The target is the Rieske iron-sulfur subunit of the cytochrome bc1 complex from Luteococcus, or possibly one domain of it.

Target sequence: MPFEITRRQALGLGGLAAAAIATSGCGSGEPSAQLPASLVPVGGGYIMPDANFVVTQPEPGSYKAFDKHCTHAGCVVSKLEASGIVCICHSSVFSLADGSVQSGPAEKPLAGAKVRVDGDQLRVWQ

The starting design is a helical minibinder of 82 residues: LAAMRAVLRQLRQNIEQHPEGSEADDREDDRLIDEFMRLHQQEFGDRAARIPEAQELHRAYMRLEYALQLRRAERRARAAAG

The site on the target includes strands at G45 to I47, S78 to L80 and V86 to C87, a helical turn at S38 and L39, and nearby loops carrying P41, P49, V76 and I88 to H90. It offers a mix of nonpolar side chains, backbone hydrogen-bonding groups and the positive charge of K79. All structures and binding outcomes described here are computed, and none comes from an experiment. Every edit is to the binder, and each variant is compared with the template, meaning the best design up to that point.

Q69K, in helix 3, is predicted to impair binding. The original glutamine lies against the target's P41 and L80 and hydrogen bonds to the backbone of G45. With lysine, the complex cannot be modelled reliably, so the new contacts are unknown. A longer, charged side chain may be hard to accommodate in this partly nonpolar spot.

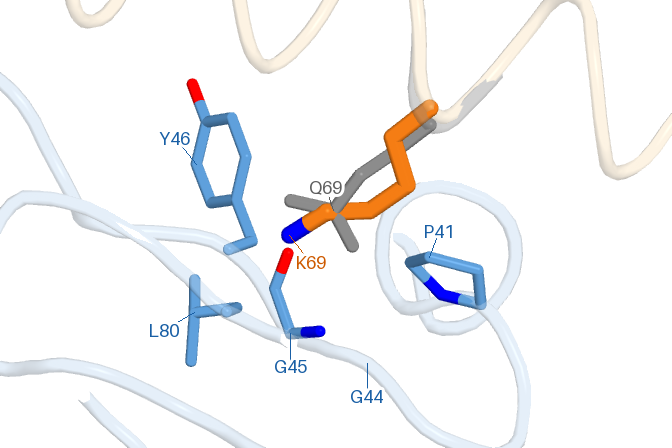
Q69K laid onto the template's pose near target P41, G45, Y46 and L80, with the old side chain in gray, the new one in orange and target residues in blue. These views use one predicted model apiece and draw its polar contacts as dashes; a bond that most other predictions lack is treated as absent in the text.

Q41R, in helix 2, leaves predicted binding about the same. Glutamine touches the target's C89 and hydrogen bonds to its backbone, while arginine keeps the touch and bonds to S91 instead. One polar contact appears to stand in for the other, and the template retains glutamine.

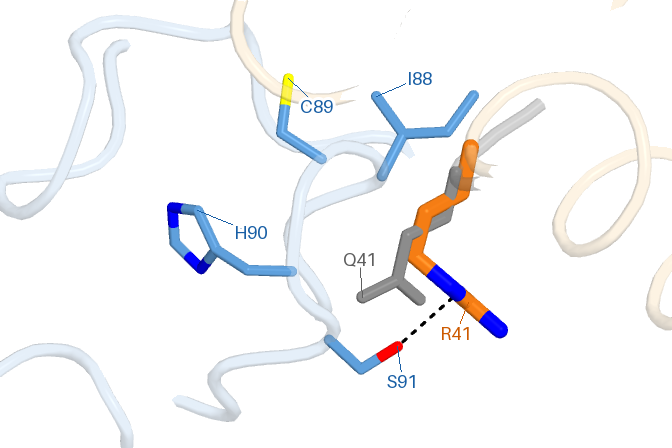
Q41R beside target I88, C89, H90 and S91.

I15F, in helix 1, scores level with the template. Both side chains rest on the target's L11, and the minor contacts gained elsewhere bring no net benefit. Extra nonpolar bulk seems to add little here, so the edit is not kept.

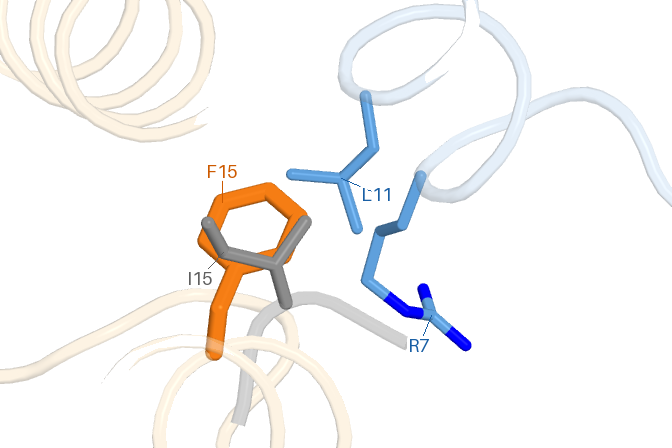
I15F with target R7 and L11.

M37F, in helix 2, gives a large predicted gain. Methionine sits against the target's K79, V86 and I88, and phenylalanine keeps those partners while also reaching S78. A broad, rigid ring plausibly covers this patch, including the aliphatic stem of the lysine, better than a thin, flexible chain.

The pose also shifts, so the benefit may not be entirely local. The binder's M62 now meets target S78, and its Y66 moves from target Y46 and L39 to I47 and P49. Binder E65 loses its hydrogen bond to the target's L80 backbone. This variant becomes the template.

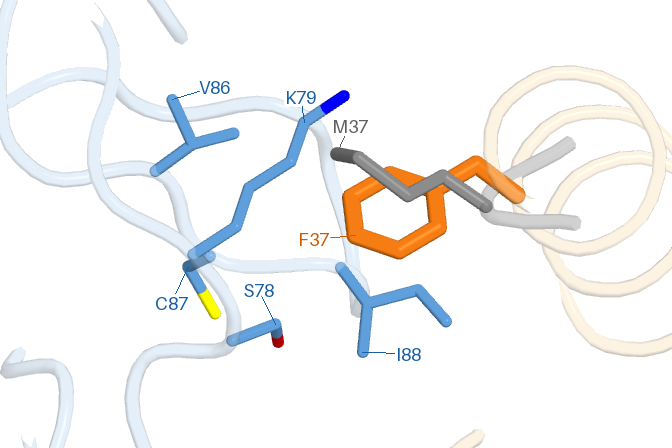
M37F among target S78, K79, V86, C87 and I88.

H58L, in helix 3, is expected to be a weaker binder. Histidine contacts the target's V76 and I88 and hydrogen bonds to the V76 backbone, whereas leucine retains only I88. Despite its nonpolar neighbours, this position appears to need a side chain that can also satisfy a backbone polar group.

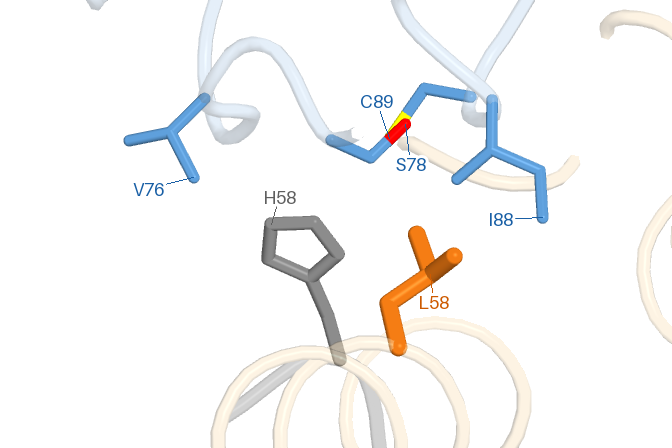
H58L near target V76, S78, I88 and C89.

L1P, at the binder's N-terminus, scores above the template. Neither residue makes a lasting contact with the target, so the interface does not explain the result. Proline is often comfortable just ahead of a helix, but any such benefit here is conjecture. The edit joins M37F in the template.

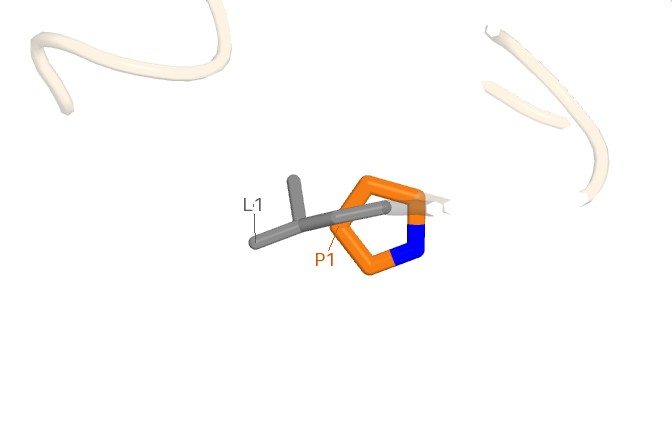
L1P, with no target residue close enough to draw.

Y66F, in helix 3, is predicted to destabilize the complex greatly. Tyrosine lies on the target's I47 and P49. Phenylalanine keeps P49 but exchanges I47 for A10 and Y46, and the binder's Q69 also loses touch with I47. The missing hydroxyl has no identified hydrogen bond to the target in the template, so the size of the loss is not fully explained. It may help orient the ring, keeping this part of the helix seated on target I47.

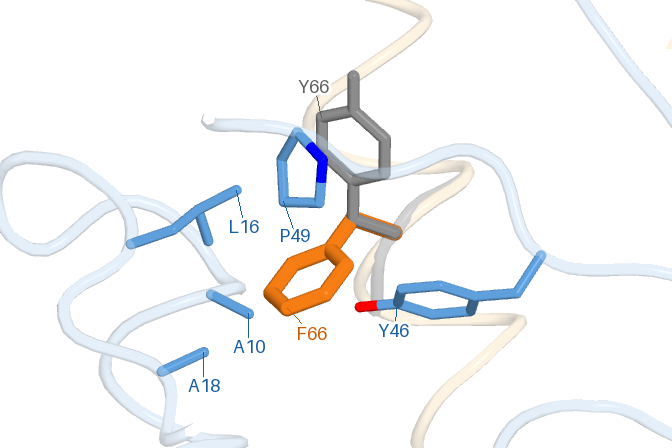
Y66F with the old binder laid onto the new pose, showing target A10, L16, A18, Y46 and P49.

M62D, also in helix 3, brings a large predicted loss. Methionine reaches the target's I47 and S78, while aspartate holds no stable contact. The binder's H40 also lets go of target I88, and its H58 loses the bond to the V76 backbone. A short, charged group that favors water is probably a poor substitute for nonpolar packing in the middle of the interface.

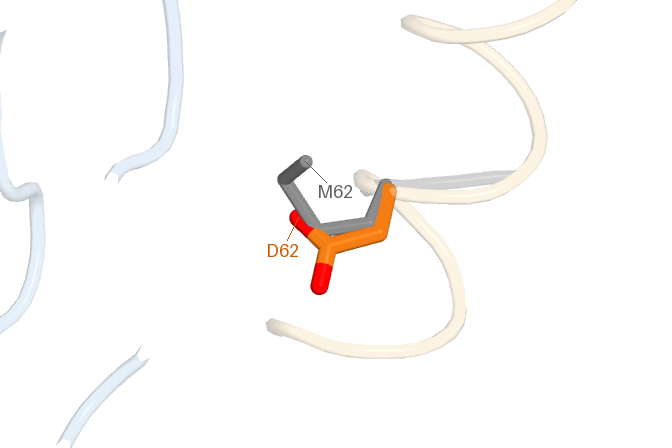
M62D with the old binder laid onto the new pose and no target residue near enough to show.

E65Y, one helical turn further on, is predicted to improve binding. In the template, glutamate only grazes the target's S78 and K79. Tyrosine settles against I47 and K79 and hydrogen bonds to the backbone of L80, recovering a link lost when the pose shifted. The ring likely supplies packing while its hydroxyl serves the backbone. The template now carries L1P/M37F/E65Y.

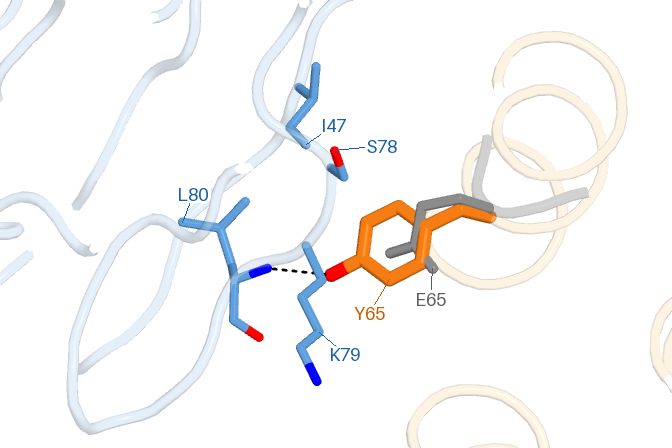
E65Y against target I47, S78, K79 and L80.

Q41R, made on this updated template, again produces no appreciable change in predicted binding. Glutamine now just brushes the target's H90 and S91. Arginine hydrogen bonds to S91, and the binder's A48 picks up target C89. A bond at the rim may be worth little because it competes with water, and the edit is left out.

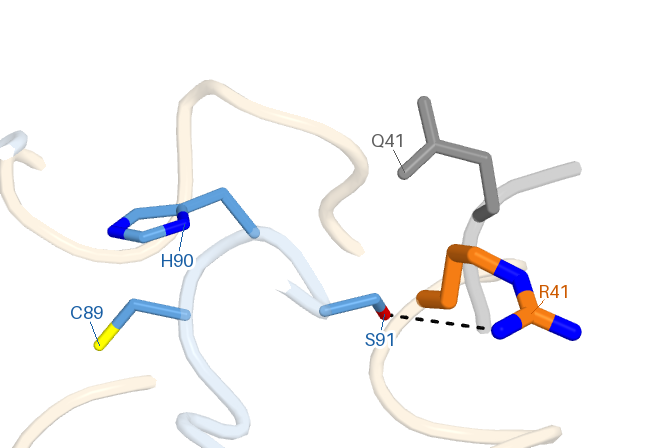
Q41R next to target C89, H90 and S91.

F36P, in helix 2, scores far below the template. Phenylalanine leans on the target's I88, a contact that proline does not maintain. The binder's neighbouring F37 gains target C87 but loses S78, and its R76 loses a bond to the S38 backbone. Proline lacks the amide hydrogen needed within a helix, so it probably distorts the segment that presents F37.

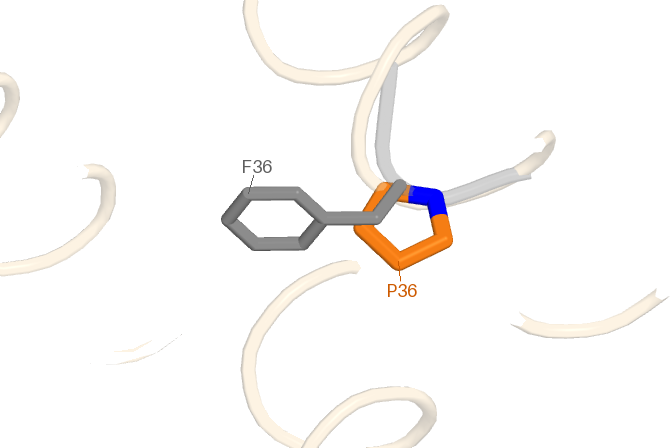
F36P with the old binder laid onto the new pose and no target residue within drawing range.

F37Y is a predicted loss. Where phenylalanine spans the target's S78, K79, V86 and I88, tyrosine keeps only V86 and I88. The added hydroxyl makes no hydrogen bond to the target and may push the ring out of its best position. Together with the earlier methionine, this suggests that the patch prefers a ring without a polar tip.

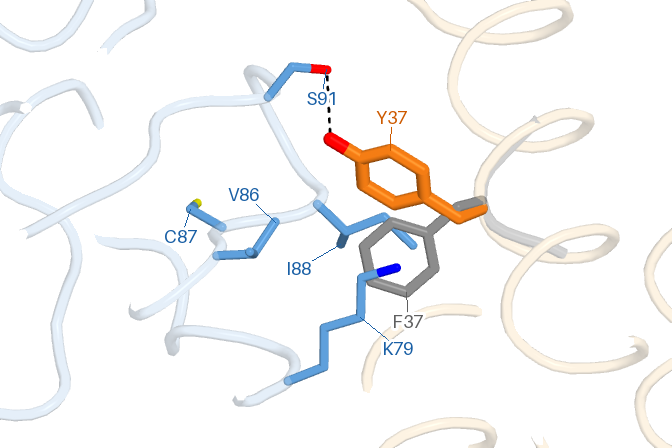
F37Y with the old binder laid onto the new pose, showing target K79, V86, C87, I88 and S91.

D34T, in helix 2, is expected to bind about as well as the template. Aspartate forms a salt bridge with the target's K79, and threonine has no persistent partner. The ion pair seems dispensable, as solvent-exposed ones often are, although the template keeps it.

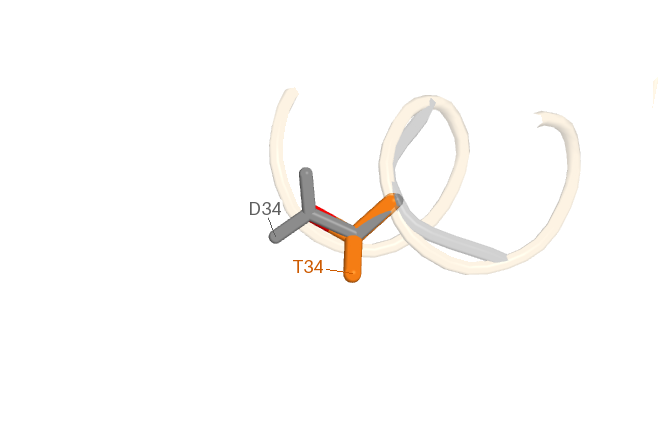
D34T with the old binder laid onto the new pose and no target residue close by.

Y65T is predicted to impair binding severely. Threonine loses the packing on target I47 and K79 as well as the bond to the L80 backbone, and the pose shifts. The binder's Y66 and Q69 come off target I47, and its H58 loses the bond to V76. New contacts from binder Q41 to target I88 and C89 do not compensate. Threonine has a hydroxyl but presumably lacks the reach and surface of tyrosine, and its branched side chain is less suited to a helix.

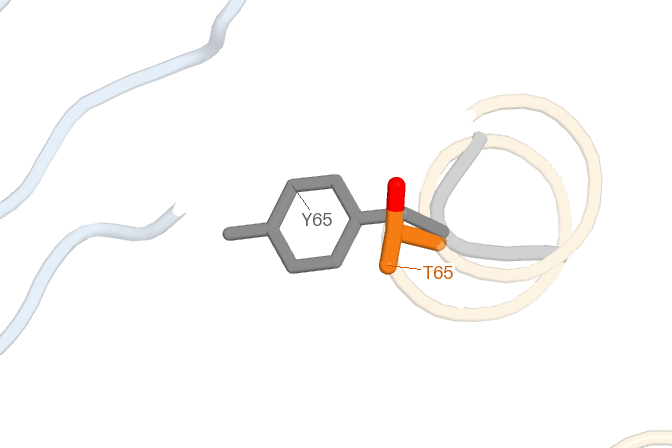
Y65T with the old binder laid onto the new pose and no target residue near enough to draw.

F36M has essentially no effect on the predicted outcome and is not adopted. Methionine only skims the target's I88, where phenylalanine packed, while the binder's H40 gains a hydrogen bond to the I88 backbone. This tolerance supports the inference that proline's cost at this position comes mostly from disturbing the helix.

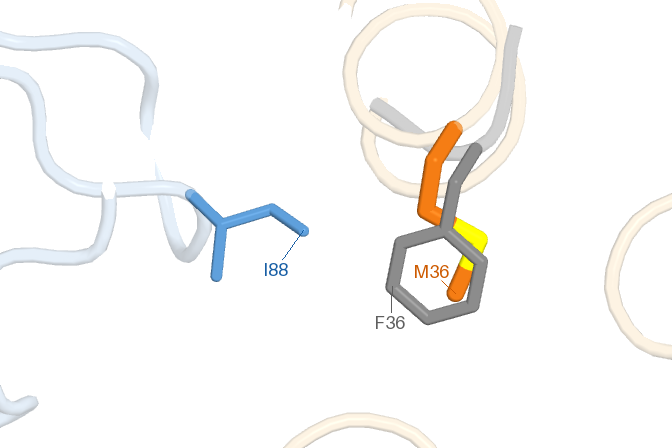
F36M beside target I88.

R76F, late in helix 3, is predicted to destabilize the complex. Arginine hydrogen bonds to the backbone of the target's S38 and L39 and rests on P41, but phenylalanine finds no regular contact. Backbone carbonyls at the end of a helical turn suit a long hydrogen-bond donor, a role that phenylalanine cannot fill.

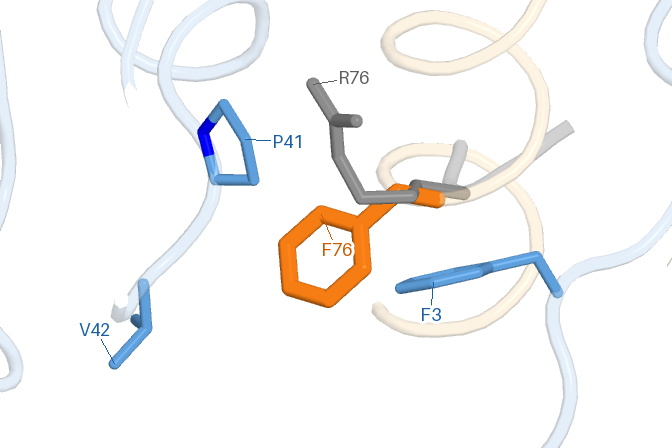
R76F with the old binder laid onto the new pose, showing target F3, P41 and V42.

Q69A scores about the same as the template, which stays unchanged. Glutamine contacts the target's Y46 and I47 and bonds to the I47 backbone, whereas alanine touches only Y46. Other contacts rearrange: binder Y65 takes over the bond to I47 but leaves K79, binder D46 engages target H72 and A73, and binder H58 leaves V76. These changes may offset one another. Glutamine thus looks replaceable, and the earlier lysine more likely suffered from its charge or length, although it was made on a different template.

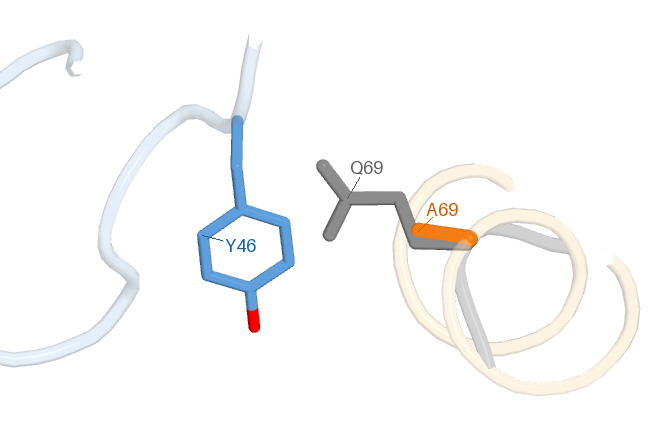
Q69A with the old binder laid onto the new pose, showing target Y46.

The best design overall is L1P/M37F/E65Y, which scores far above the starting design and has a confidently predicted interface.

Final sequence: PAAMRAVLRQLRQNIEQHPEGSEADDREDDRLIDEFFRLHQQEFGDRAARIPEAQELHRAYMRLYYALQLRRAERRARAAAG

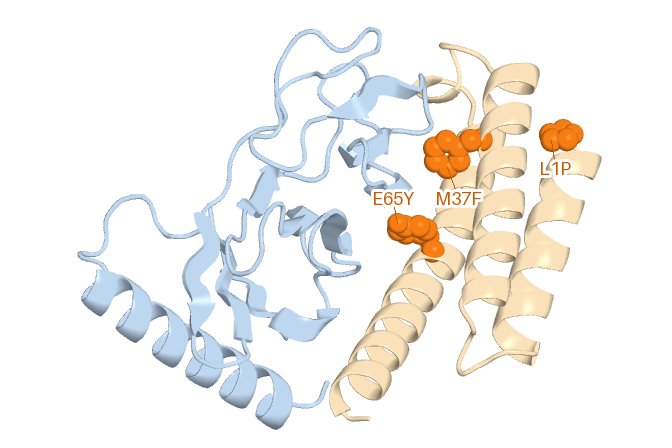
The final complex, with the target in pale blue, the binder in pale orange and the side chains that differ from the start as orange spheres.

For this target, the predictions favor an interface carried by binder positions 37, 62, 65 and 66. Position 37 does best with phenylalanine over the target's S78, K79, V86 and I88. Around target I47, the preferred set is a long nonpolar methionine at 62 and tyrosines at 65 and 66, with Y65 also reaching the target's L80 backbone. Side chains that can hydrogen bond to the target's backbone support this core, namely H58 at target V76 and R76 at target S38 and L39. Proline at position 1 is also favored, for no clear interface reason.

Binder positions 15, 34, 36, 41 and 69 each accept at least one substitution with no predicted benefit or cost. The predictions argue against proline within helix 2, aspartate at 62, lysine at 69, a short side chain at 65, and purely nonpolar replacements at 58 and 76. They also distinguish sharply between similar rings, favoring a hydroxyl at 66 and none at 37.